# Reading a Methionine Ladder: Two Helices on a Cytoskeletal Protein

Which residue should catch your eye first on this target? Methionine: it recurs at almost even intervals along the chain, and the copies line up under the binder as a greasy, flexible strip. The target is a polymer-forming cytoskeletal protein from a Verrucomicrobiota bacterium.

Target sequence: MAAAGAPLAPAGAVAEVGLVARHFAQFMKAITGTVEGDLSVSEHLILQGMVTGNITVEQGGSLHLHGMCCKSLIVNLGGRATVHGMVSEDITNRGGNVSVFGMVVGSVHSQSGETHIAPSAVVKNKRSNVANDDGS

The strip is Met50, Met68, Met86 and Met103. At one end lie Val105, Val122 and Lys124; at the other, Thr34 and Glu36. His66 and His84 flank the middle. Against this sits a small helical binder, which touches the target mainly through its first and third helices.

Starting binder: DEDENIEEMERFKKILKFILKLRKLVKNADKLSKEKLEELREVIDEYIEFLGELVDEFEGSNSAFVFVLKNFIRNLKQMKEKIEAEIKKKE

The predicted pose of the binder on its target:
């Protein structure tokens, strides 16, 4: 998050941010290297490295993509993905919760579920991608 | 503006393709001569410097491009660490 300059908040507010960050780290697994081929995500994962194939986020899975997906990202019903890094091809949301802050070189297809494309994201046709979630 | 972003995204895709080619070479680093490893290290160093210049170019103007570039650099640095470890084995 690139919001605002120096915080004016009191020491208590700074402590709360630190506590949340520690809690987050305790419940999340991180991958910093390269995963060859496809990856299926059924747990809470921070991907800082690279996946050379497709990534599929299943029900119960929660992906924070900081690194690279060299093909497509698919999010199934009950899955969750936050994209800060790069998806080299498409994102397809089939009923999960997708938030895009980074780069998607292909298209973002929202078949069902919730898809948010942040103003800072670099995607094709930002607004129309969200509107194309029917069966036509 | 949107056309410019599309052109930059295609550039980033080309950069990723090159990084993937480098990764394939680094994956087999144990089979390379010390001489080839040193050449590969130099190519990676030059590419890290190139991407650093791109980070400077986009800093303050597009946080998504900068985030992706920094991730590319992190991946290249990991490759360099593997190459340096293999060079040490051959000394």
């Amino acid at each position: 998050m690139a919001a605002a300059g120096a915080p004016l908040a009191p020491a208590g507010a700074v402590a709360e941010v630190g506590l949340v960050a520690r809690h987050f780290a305790q419940f999340m697994k991180a991958i910093t290297g390269t995963v060859e081929g496809d990856l299926s995500v059924s747990e809470h994962l921070i991907l800082q490295g690279m996946v050379t194939g497709n990534i599929t986020v299943e029900q119960g899975g929660s992906l924070h993509l900081h690194g690279m997906c060299c093909k497509s990202l698919i999010v199934n019903l009950g899955g969750r993905a936050t994209v800060h890094g790069m998806v080299s091809e498409d994102i397809t949301n089939r009923g999960g919760n997708v938030s895009v802050f980074g780069m998607v070189v292909g298209s973002v297809h929202s078949q069902s579920g919730e898809t948010h494309i942040a103003p800072s994201a670099v995607v094709k046709n930002k607004r129309s991608n969200v509107a194309n979630d029917d069966g036509s | 503006d949107e056309d410019e972003n599309i052109e930059e995204m295609e550039r980033f895709k080309k950069i990723l393709k090159f990084i993937l080619k480098l990764r394939k070479l680094v994956k087999n680093a144990d089979k390379l001569s010390k001489e080839k490893l040193e050449e590969l290290r130099e190519v990676i160093d030059e590419y890290i410097e190139f991407l650093g210049e791109l980070v400077d170019e986009f800093e303050g103007s597009n946080s998504a491009f900068v985030f992706v570039l920094k991730n590319f650099i992190r991946n290249l640095k990991q490759m360099k660490e593997k190459i340096e470890a293999e060079i040490k084995k051959k000394e």

Keep one caution in mind: structures and outcomes here are all computed, so every change in binding is a forecast and not a measurement. Each variant is built on the best design so far, and its changes are kept only if it is predicted to do better.

## The histidines and the Met103 end

What does leucine in place of Ile6, together with tyrosine in place of Phe67, do to binding? In the starting binder, Ile6 on helix 1 rests on target Lys124, while Phe67 on helix 3 lies against His66, His84 and Gly85.

Result: It is predicted to strengthen binding, and both changes are carried forward. Leu6 stays on Lys124. Tyr67 keeps its predecessor's neighbors and adds a hydrogen bond to His66. A likely reason is that tyrosine offers the polar histidine a partner without giving up the aromatic ring, though the pair was not separated.

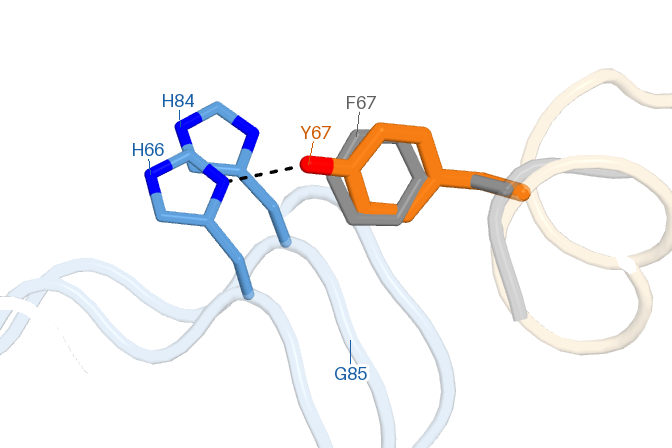
Tyrosine (orange) in place of binder Phe67 (gray), with target His66, His84 and Gly85 in blue. The close-ups each come from a single predicted structure, whose polar contacts are dashed; a bond that most other predictions lack is treated as absent in the text.

For my report I need a short answer, if you would be so kind: what is the expected effect of isoleucine in place of Met9 plus alanine in place of Phe12? Both sit on helix 1. Met9 covers target Met103, Val105, Val122, Val123 and Lys124; Phe12 leans on Met103.

Result: Expected to have little or no effect, so the best design so far stays as it was. Ile9 loses Met103 but holds its other neighbors, and Ala12 touches both Met86 and Met103. Perhaps the smaller Ala12 makes up for what Ile9 gives away.

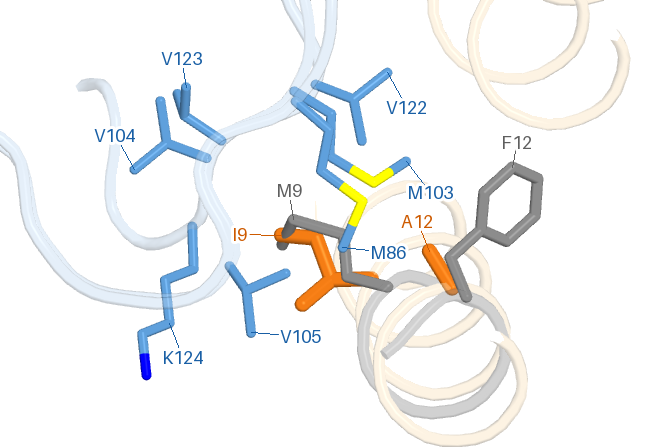
Isoleucine in place of binder Met9 and alanine in place of Phe12, with target Met86, Met103, Val104, Val105, Val122, Val123 and Lys124.

## Helix 1 along the strip

So if I introduce alanine in place of Leu16 and proline in place of Lys27, does binding go down? Leu16 is mid-helix, against target Cys70 and Met86. Lys27, further along, forms a salt bridge with Glu36.

Result: Yes, it is predicted to drop, and by a wide margin. Neither new residue can be placed with confidence, so there are no contacts to read. Alanine has less greasy surface and proline carries no charge for Glu36; either could contribute, and this variant can't say which matters more.

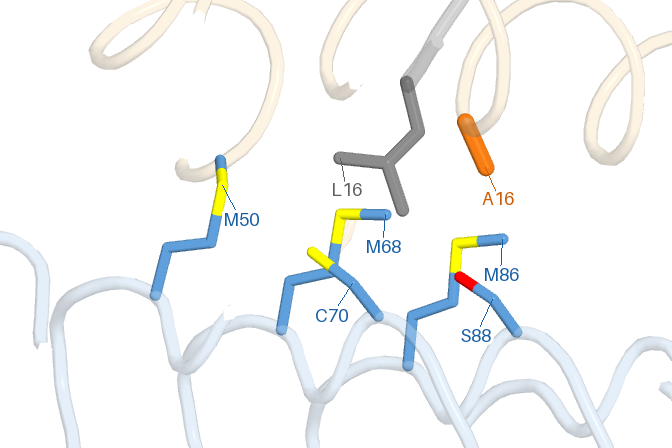
Alanine in place of binder Leu16, with target Met50, Met68, Cys70, Met86 and Ser88.

Does the variant with leucine in place of Met9 and tyrosine in place of Leu20 weaken or strengthen the association of the binder with the target? Met9 has the five neighbors listed earlier; Leu20 nestles against target Met50 and Cys70.

Result: It is predicted to weaken it. Leu9 retains all five neighbors. Tyr20 instead leaves Met50 and Cys70 for Thr52, and Gln78 on helix 3 loses its hydrogen bond to the backbone of Thr32. Suspicion falls on the bulkier, more polar Tyr20, but the two changes came together.

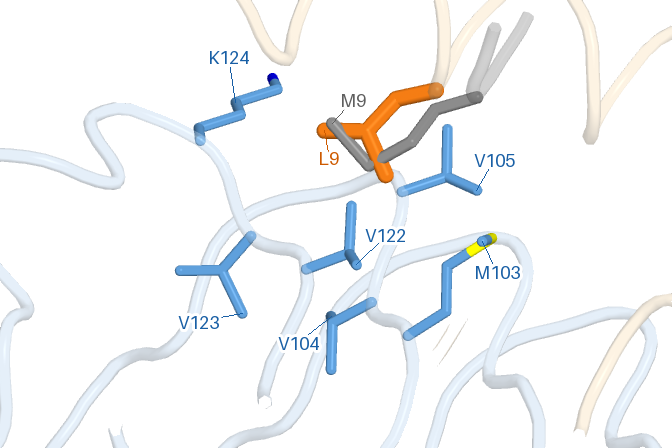
Leucine in place of binder Met9, with target Met103, Val104, Val105, Val122, Val123 and Lys124.

Gain, loss or no change from phenylalanine in place of Leu16 with valine in place of Ala64? Leu16 still meets target Cys70 and Met86. Ala64, near the start of helix 3, rests on Gly102.

Result: Loss, by prediction. Yet the contacts multiply: Phe16 reaches Met50, Met68, Cys70, Met86 and Ser88, and Val64 adds Met103 and Val122 to Gly102. Elsewhere, Asn5 lets go of Val122. Perhaps the larger ring at 16 fits only at a cost elsewhere, but this variant alone can't divide the blame.

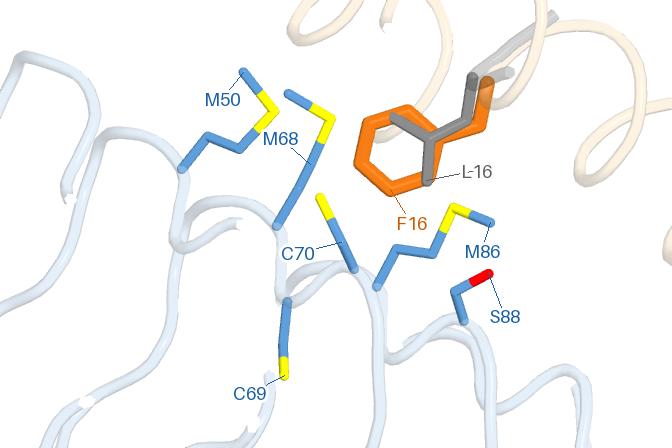
Phenylalanine in place of binder Leu16, with target Met50, Met68, Cys69, Cys70, Met86 and Ser88.

What does isoleucine in place of Met9 do to binding, this time with Phe12 left alone? The old side chain is the same methionine, spanning target Met103 to Lys124.

Result: It is predicted to weaken binding. Ile9 again loses Met103 and keeps the other four. The lost contact is a plausible reason, but only a partial one: with Ala12 alongside, the same loss left predicted binding level. Position 9 seems to depend on its neighbor, in a way the contacts don't spell out.

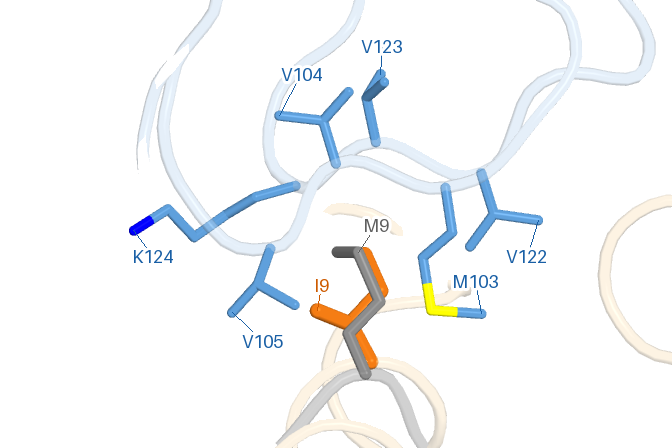
Isoleucine in place of binder Met9, with target Met103, Val104, Val105, Val122, Val123 and Lys124.

## Helix 3 across the middle

Briefly, if you please: what is the expected effect of valine in place of Ala64 on its own? The alanine touches only target Gly102.

Result: Expected to enhance binding, and Val64 is carried forward. It reaches Gly102, Met103 and Val122, a sensible gain for a slightly larger greasy side chain. The predicted benefit comes even though Lys27 loses its salt bridge with Glu36. It also points to Phe16 as the source of the earlier loss, since valine alone helps.

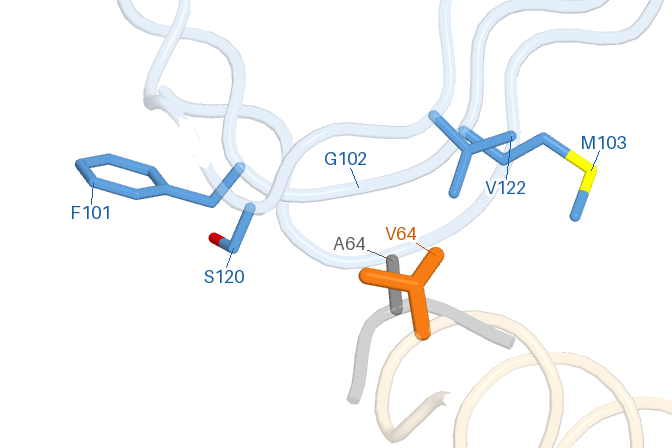
Valine in place of binder Ala64, with target Phe101, Gly102, Met103, Ser120 and Val122.

So if I introduce phenylalanine in place of Asn71, does binding go down? Asn71, on helix 3, hydrogen-bonds to the backbone of target His66 and rests on Met68.

Result: Yes, a drop is predicted. Phe71 spreads over Gly49, Met50, Gly67 and Met68, but it cannot replace the asparagine's hydrogen bond. Tyr67 also shifts, trading its bond to His66 itself for one to that residue's backbone. More greasy contact probably doesn't repay the lost polar one.

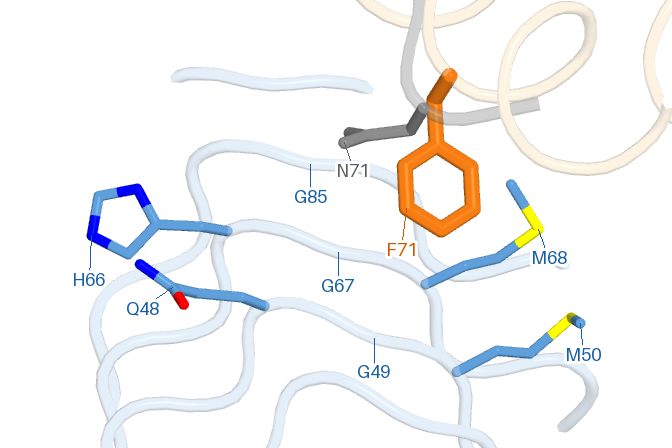
Phenylalanine in place of binder Asn71, with target Gln48, Gly49, Met50, His66, Gly67, Met68 and Gly85.

Does the variant with threonine in place of Glu10 and proline in place of Val68 weaken or strengthen the association? Glu10 on helix 1 only grazes target Val105; Val68 on helix 3 sits against Met86 and Met103.

Result: It is predicted to weaken it severely. Thr10 has no steady contact, and Pro68 keeps Met86 but loses Met103. On helix 1, Lys13 lets go of Val105 and Leu20 of Met50. Proline fits poorly within a helix, which makes it the likelier cause, though the pair was not separated.

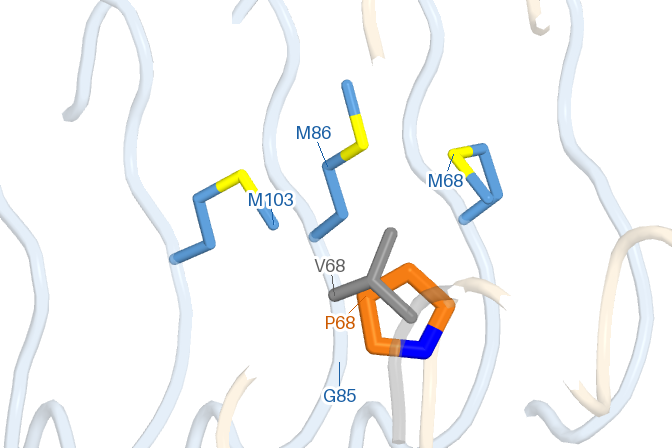
Proline in place of binder Val68, with target Met68, Gly85, Met86 and Met103.

Gain, loss or no change from glycine in place of Val64 and isoleucine in place of Phe65? Val64 holds target Gly102, Met103 and Val122; its neighbor Phe65 holds Met103 and Val122.

Result: A large loss is predicted. Gly64 merely grazes Phe101 and Ser120, while Ile65 keeps Val122 only. Both changes remove greasy surface near Met103, the likeliest reason, though their shares can't be divided.

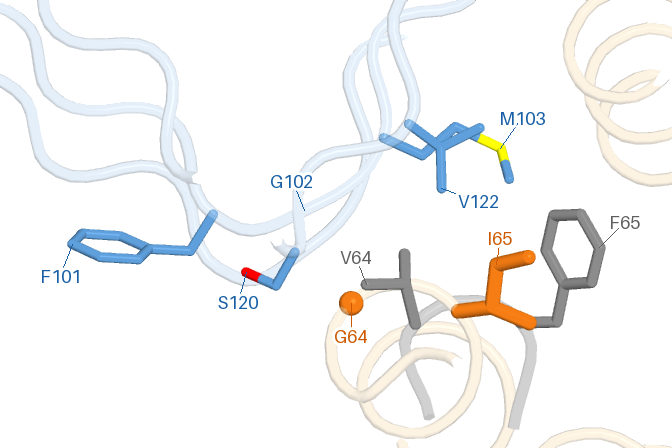
Glycine in place of binder Val64 and isoleucine in place of Phe65, with target Phe101, Gly102, Met103, Ser120 and Val122.

## Both helices, from Val105 to Glu36

What does alanine in place of Lys13 do to binding? Lys13 is on helix 1, its long side chain resting against target Val105.

Result: It is predicted to weaken binding. Ala13 makes only fleeting contact with Met86, Ser88 and Val105. The shorter side chain probably leaves Val105 poorly covered.

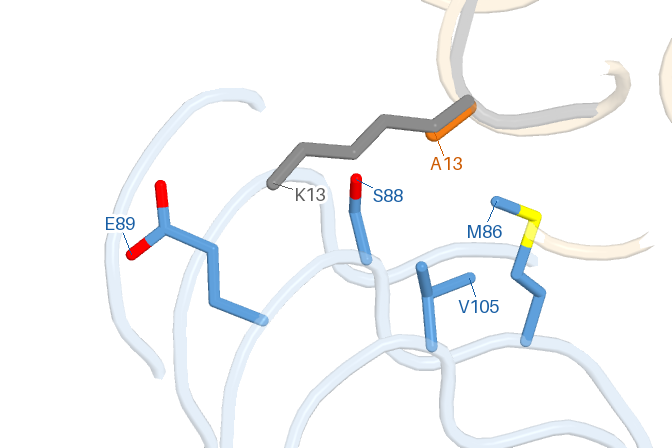
Alanine in place of binder Lys13, with target Met86, Ser88, Glu89 and Val105.

A short answer again, if you would: what is the expected effect of tyrosine in place of both Met9 and Asn62? Met9 now covers target Met103, Val105, Val122 and Val123. Asn62, in the loop before helix 3, just brushes Val122.

Result: Expected to diminish binding greatly. Tyr9 gains Lys124 and a hydrogen bond to the backbone of Val123, but gives up Met103 and Val105. Tyr62 finds no steady contact. The rigid ring may suit this greasy corner less well than flexible methionine.

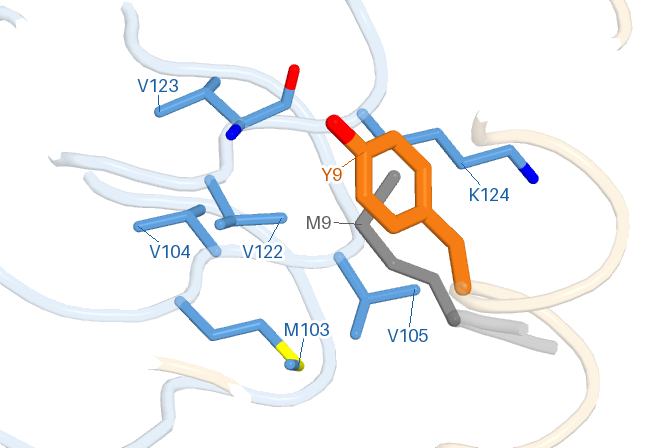
Tyrosine in place of binder Met9, with target Met103, Val104, Val105, Val122, Val123 and Lys124.

So if I introduce aspartate in place of Glu2 and glycine in place of Leu16, does binding go down? Glu2 lightly touches target Lys126 and Arg127; Leu16 is on Cys70 and Met86.

Result: Yes, it is predicted to fall steeply. Asp2 still brushes Arg127, whereas Gly16 has only faint contact with Met50 and Met68. Losing the whole greasy side chain at 16 is the likelier cause, since Asp2 keeps the negative charge.

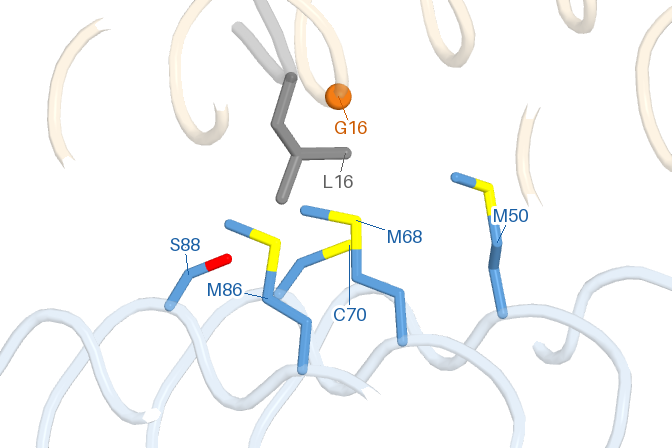
Glycine in place of binder Leu16, with target Met50, Met68, Cys70, Met86 and Ser88.

Does the variant with arginine in place of Lys27 and methionine in place of Phe65 weaken or strengthen the association? Lys27 currently only skims target Glu36; Phe65 covers Met103 and Val122.

Result: It is predicted to weaken it strongly. Neither new residue has a dependable position, so the contacts can't explain the loss. Arginine even preserves the positive charge, which makes the missing aromatic ring at 65 a candidate, no more.

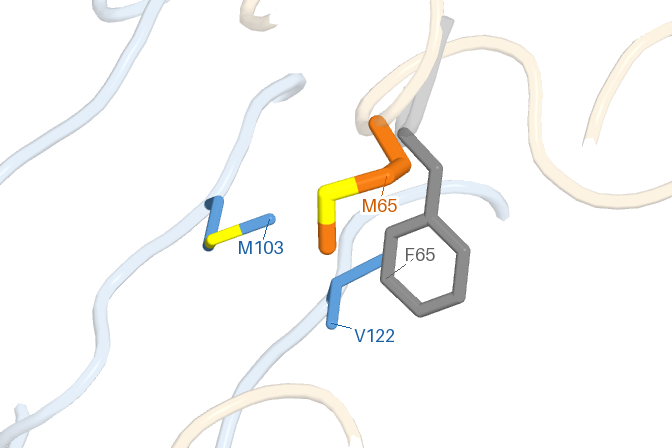
Methionine in place of binder Phe65, laid onto the earlier design's pose, with target Met103 and Val122.

Gain, loss or no change from tyrosine in place of both Met9 and Phe12? Met9 spans target Met103, Val105, Val122 and Val123, and Phe12 rests on Met103.

Result: A large loss, by prediction. Tyr12 keeps Met103. Tyr9 once more swaps Met103 and Val105 for Lys124 and a hydrogen bond to Val123's backbone. Added polarity in a greasy patch is a reasonable suspect, with neither tyrosine singled out.

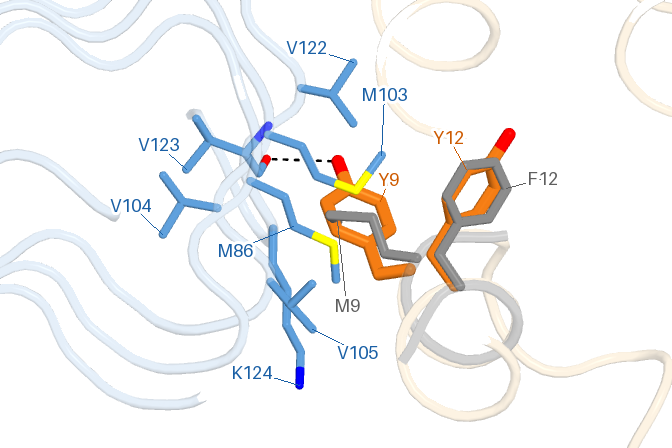
Tyrosine in place of binder Met9 and Phe12, with target Met86, Met103, Val104, Val105, Val122, Val123 and Lys124.

What does tryptophan in place of Met9, with asparagine in place of Tyr67, do to binding? Met9 has the same four neighbors, and Tyr67 both packs against His66, His84 and Gly85 and hydrogen-bonds to His66.

Result: It is predicted to weaken binding drastically. Trp9 touches Val122, Val123 and Lys124 but not Met103 or Val105. Asn67 keeps just a hydrogen bond to the backbone of His84. Too much bulk at 9 and a lost ring at 67 could both contribute.

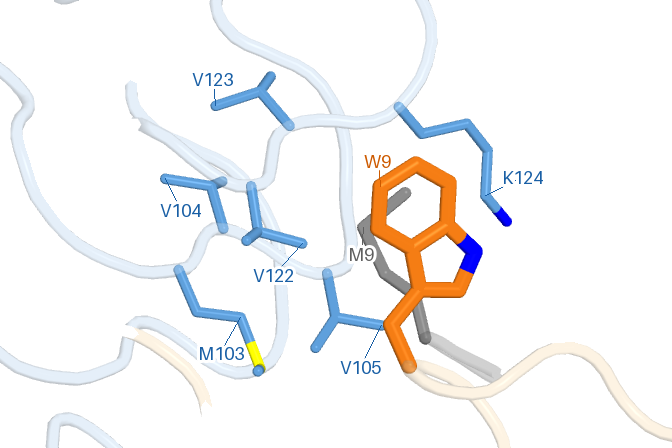
Tryptophan in place of binder Met9, with target Met103, Val104, Val105, Val122, Val123 and Lys124.

## The Thr34 and Glu36 end

One more short answer, if you would be so kind: what is the expected effect of tyrosine in place of both Arg23 and Met79? Arg23, on helix 1, lies on target Thr34 and forms a salt bridge with Glu36. Met79, late in helix 3, has no steady contact.

Result: Expected to enhance binding, and both changes are carried forward. Tyr23 packs on Thr34, Glu36 and Thr52 and hydrogen-bonds to Glu36; Tyr79 hydrogen-bonds to Thr34. Lys27 regains its salt bridge with Glu36. Tyrosine probably suits this end by combining a broad ring with a polar group, though the two were never tested apart.

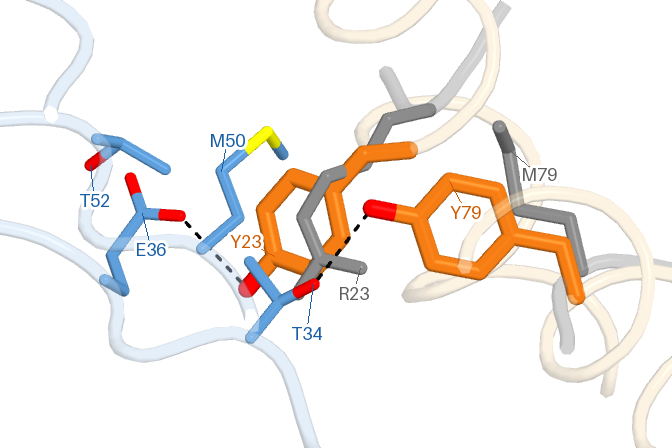
Tyrosine in place of binder Arg23 and Met79, with target Thr34, Glu36, Met50 and Thr52.

That variant is the best overall. It carries Leu6, Tyr23, Val64, Tyr67 and Tyr79, and is predicted to bind far better than the starting binder.

Final sequence: DEDENLEEMERFKKILKFILKLYKLVKNADKLSKEKLEELREVIDEYIEFLGELVDEFEGSNSVFVYVLKNFIRNLKQYKEKIEAEIKKKE

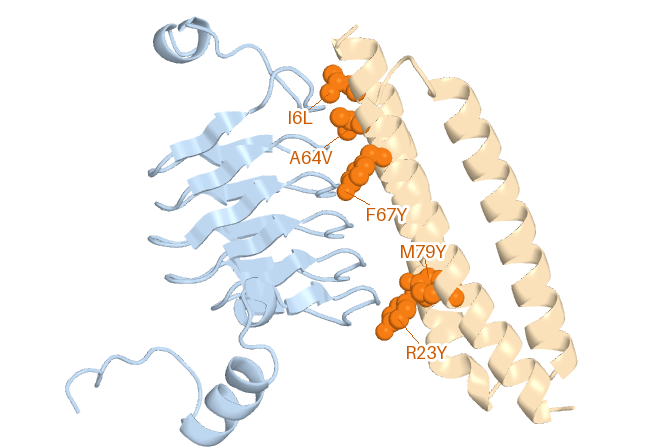
The whole final complex, target in pale blue and binder in pale orange, with side chains that differ from the start as orange spheres.

## What this target wants from a binder

So what do the predictions favor? Along the methionine strip, greasy side chains of the right size. Leucine at 16 outdoes alanine, phenylalanine and glycine, although only phenylalanine's harm can be separated from its partner's. Valine at 64 is a clear gain over alanine. Phe65 and Val68 are best kept, as far as paired changes can show.

At 9, methionine is the safe choice. Isoleucine alone is weaker, though level beside Ala12; leucine, tyrosine and tryptophan all appear in losing pairs. Lys13 earns its place by covering Val105.

At the polar edges, the favored side chains combine reach with a hydrogen-bonding group: tyrosine at 67 for His66, asparagine at 71 for that residue's backbone, and tyrosines at 23 and 79 for Glu36 and Thr34. The tyrosines all arrived in paired changes, so their separate shares stay unknown. Lysine at 27 can pair with Glu36, but valine at 64 helped even as that pairing was lost.

What should you avoid? Proline inside the helices, side chains cut short where they cover the strip, and large rings at 9, 16 or 71 added merely to collect contacts, with the doubt that paired changes leave at 9. Phe16 and Phe71 both touched more of the target and were still predicted to bind less well. Here, fit appears to count for more than the amount touched.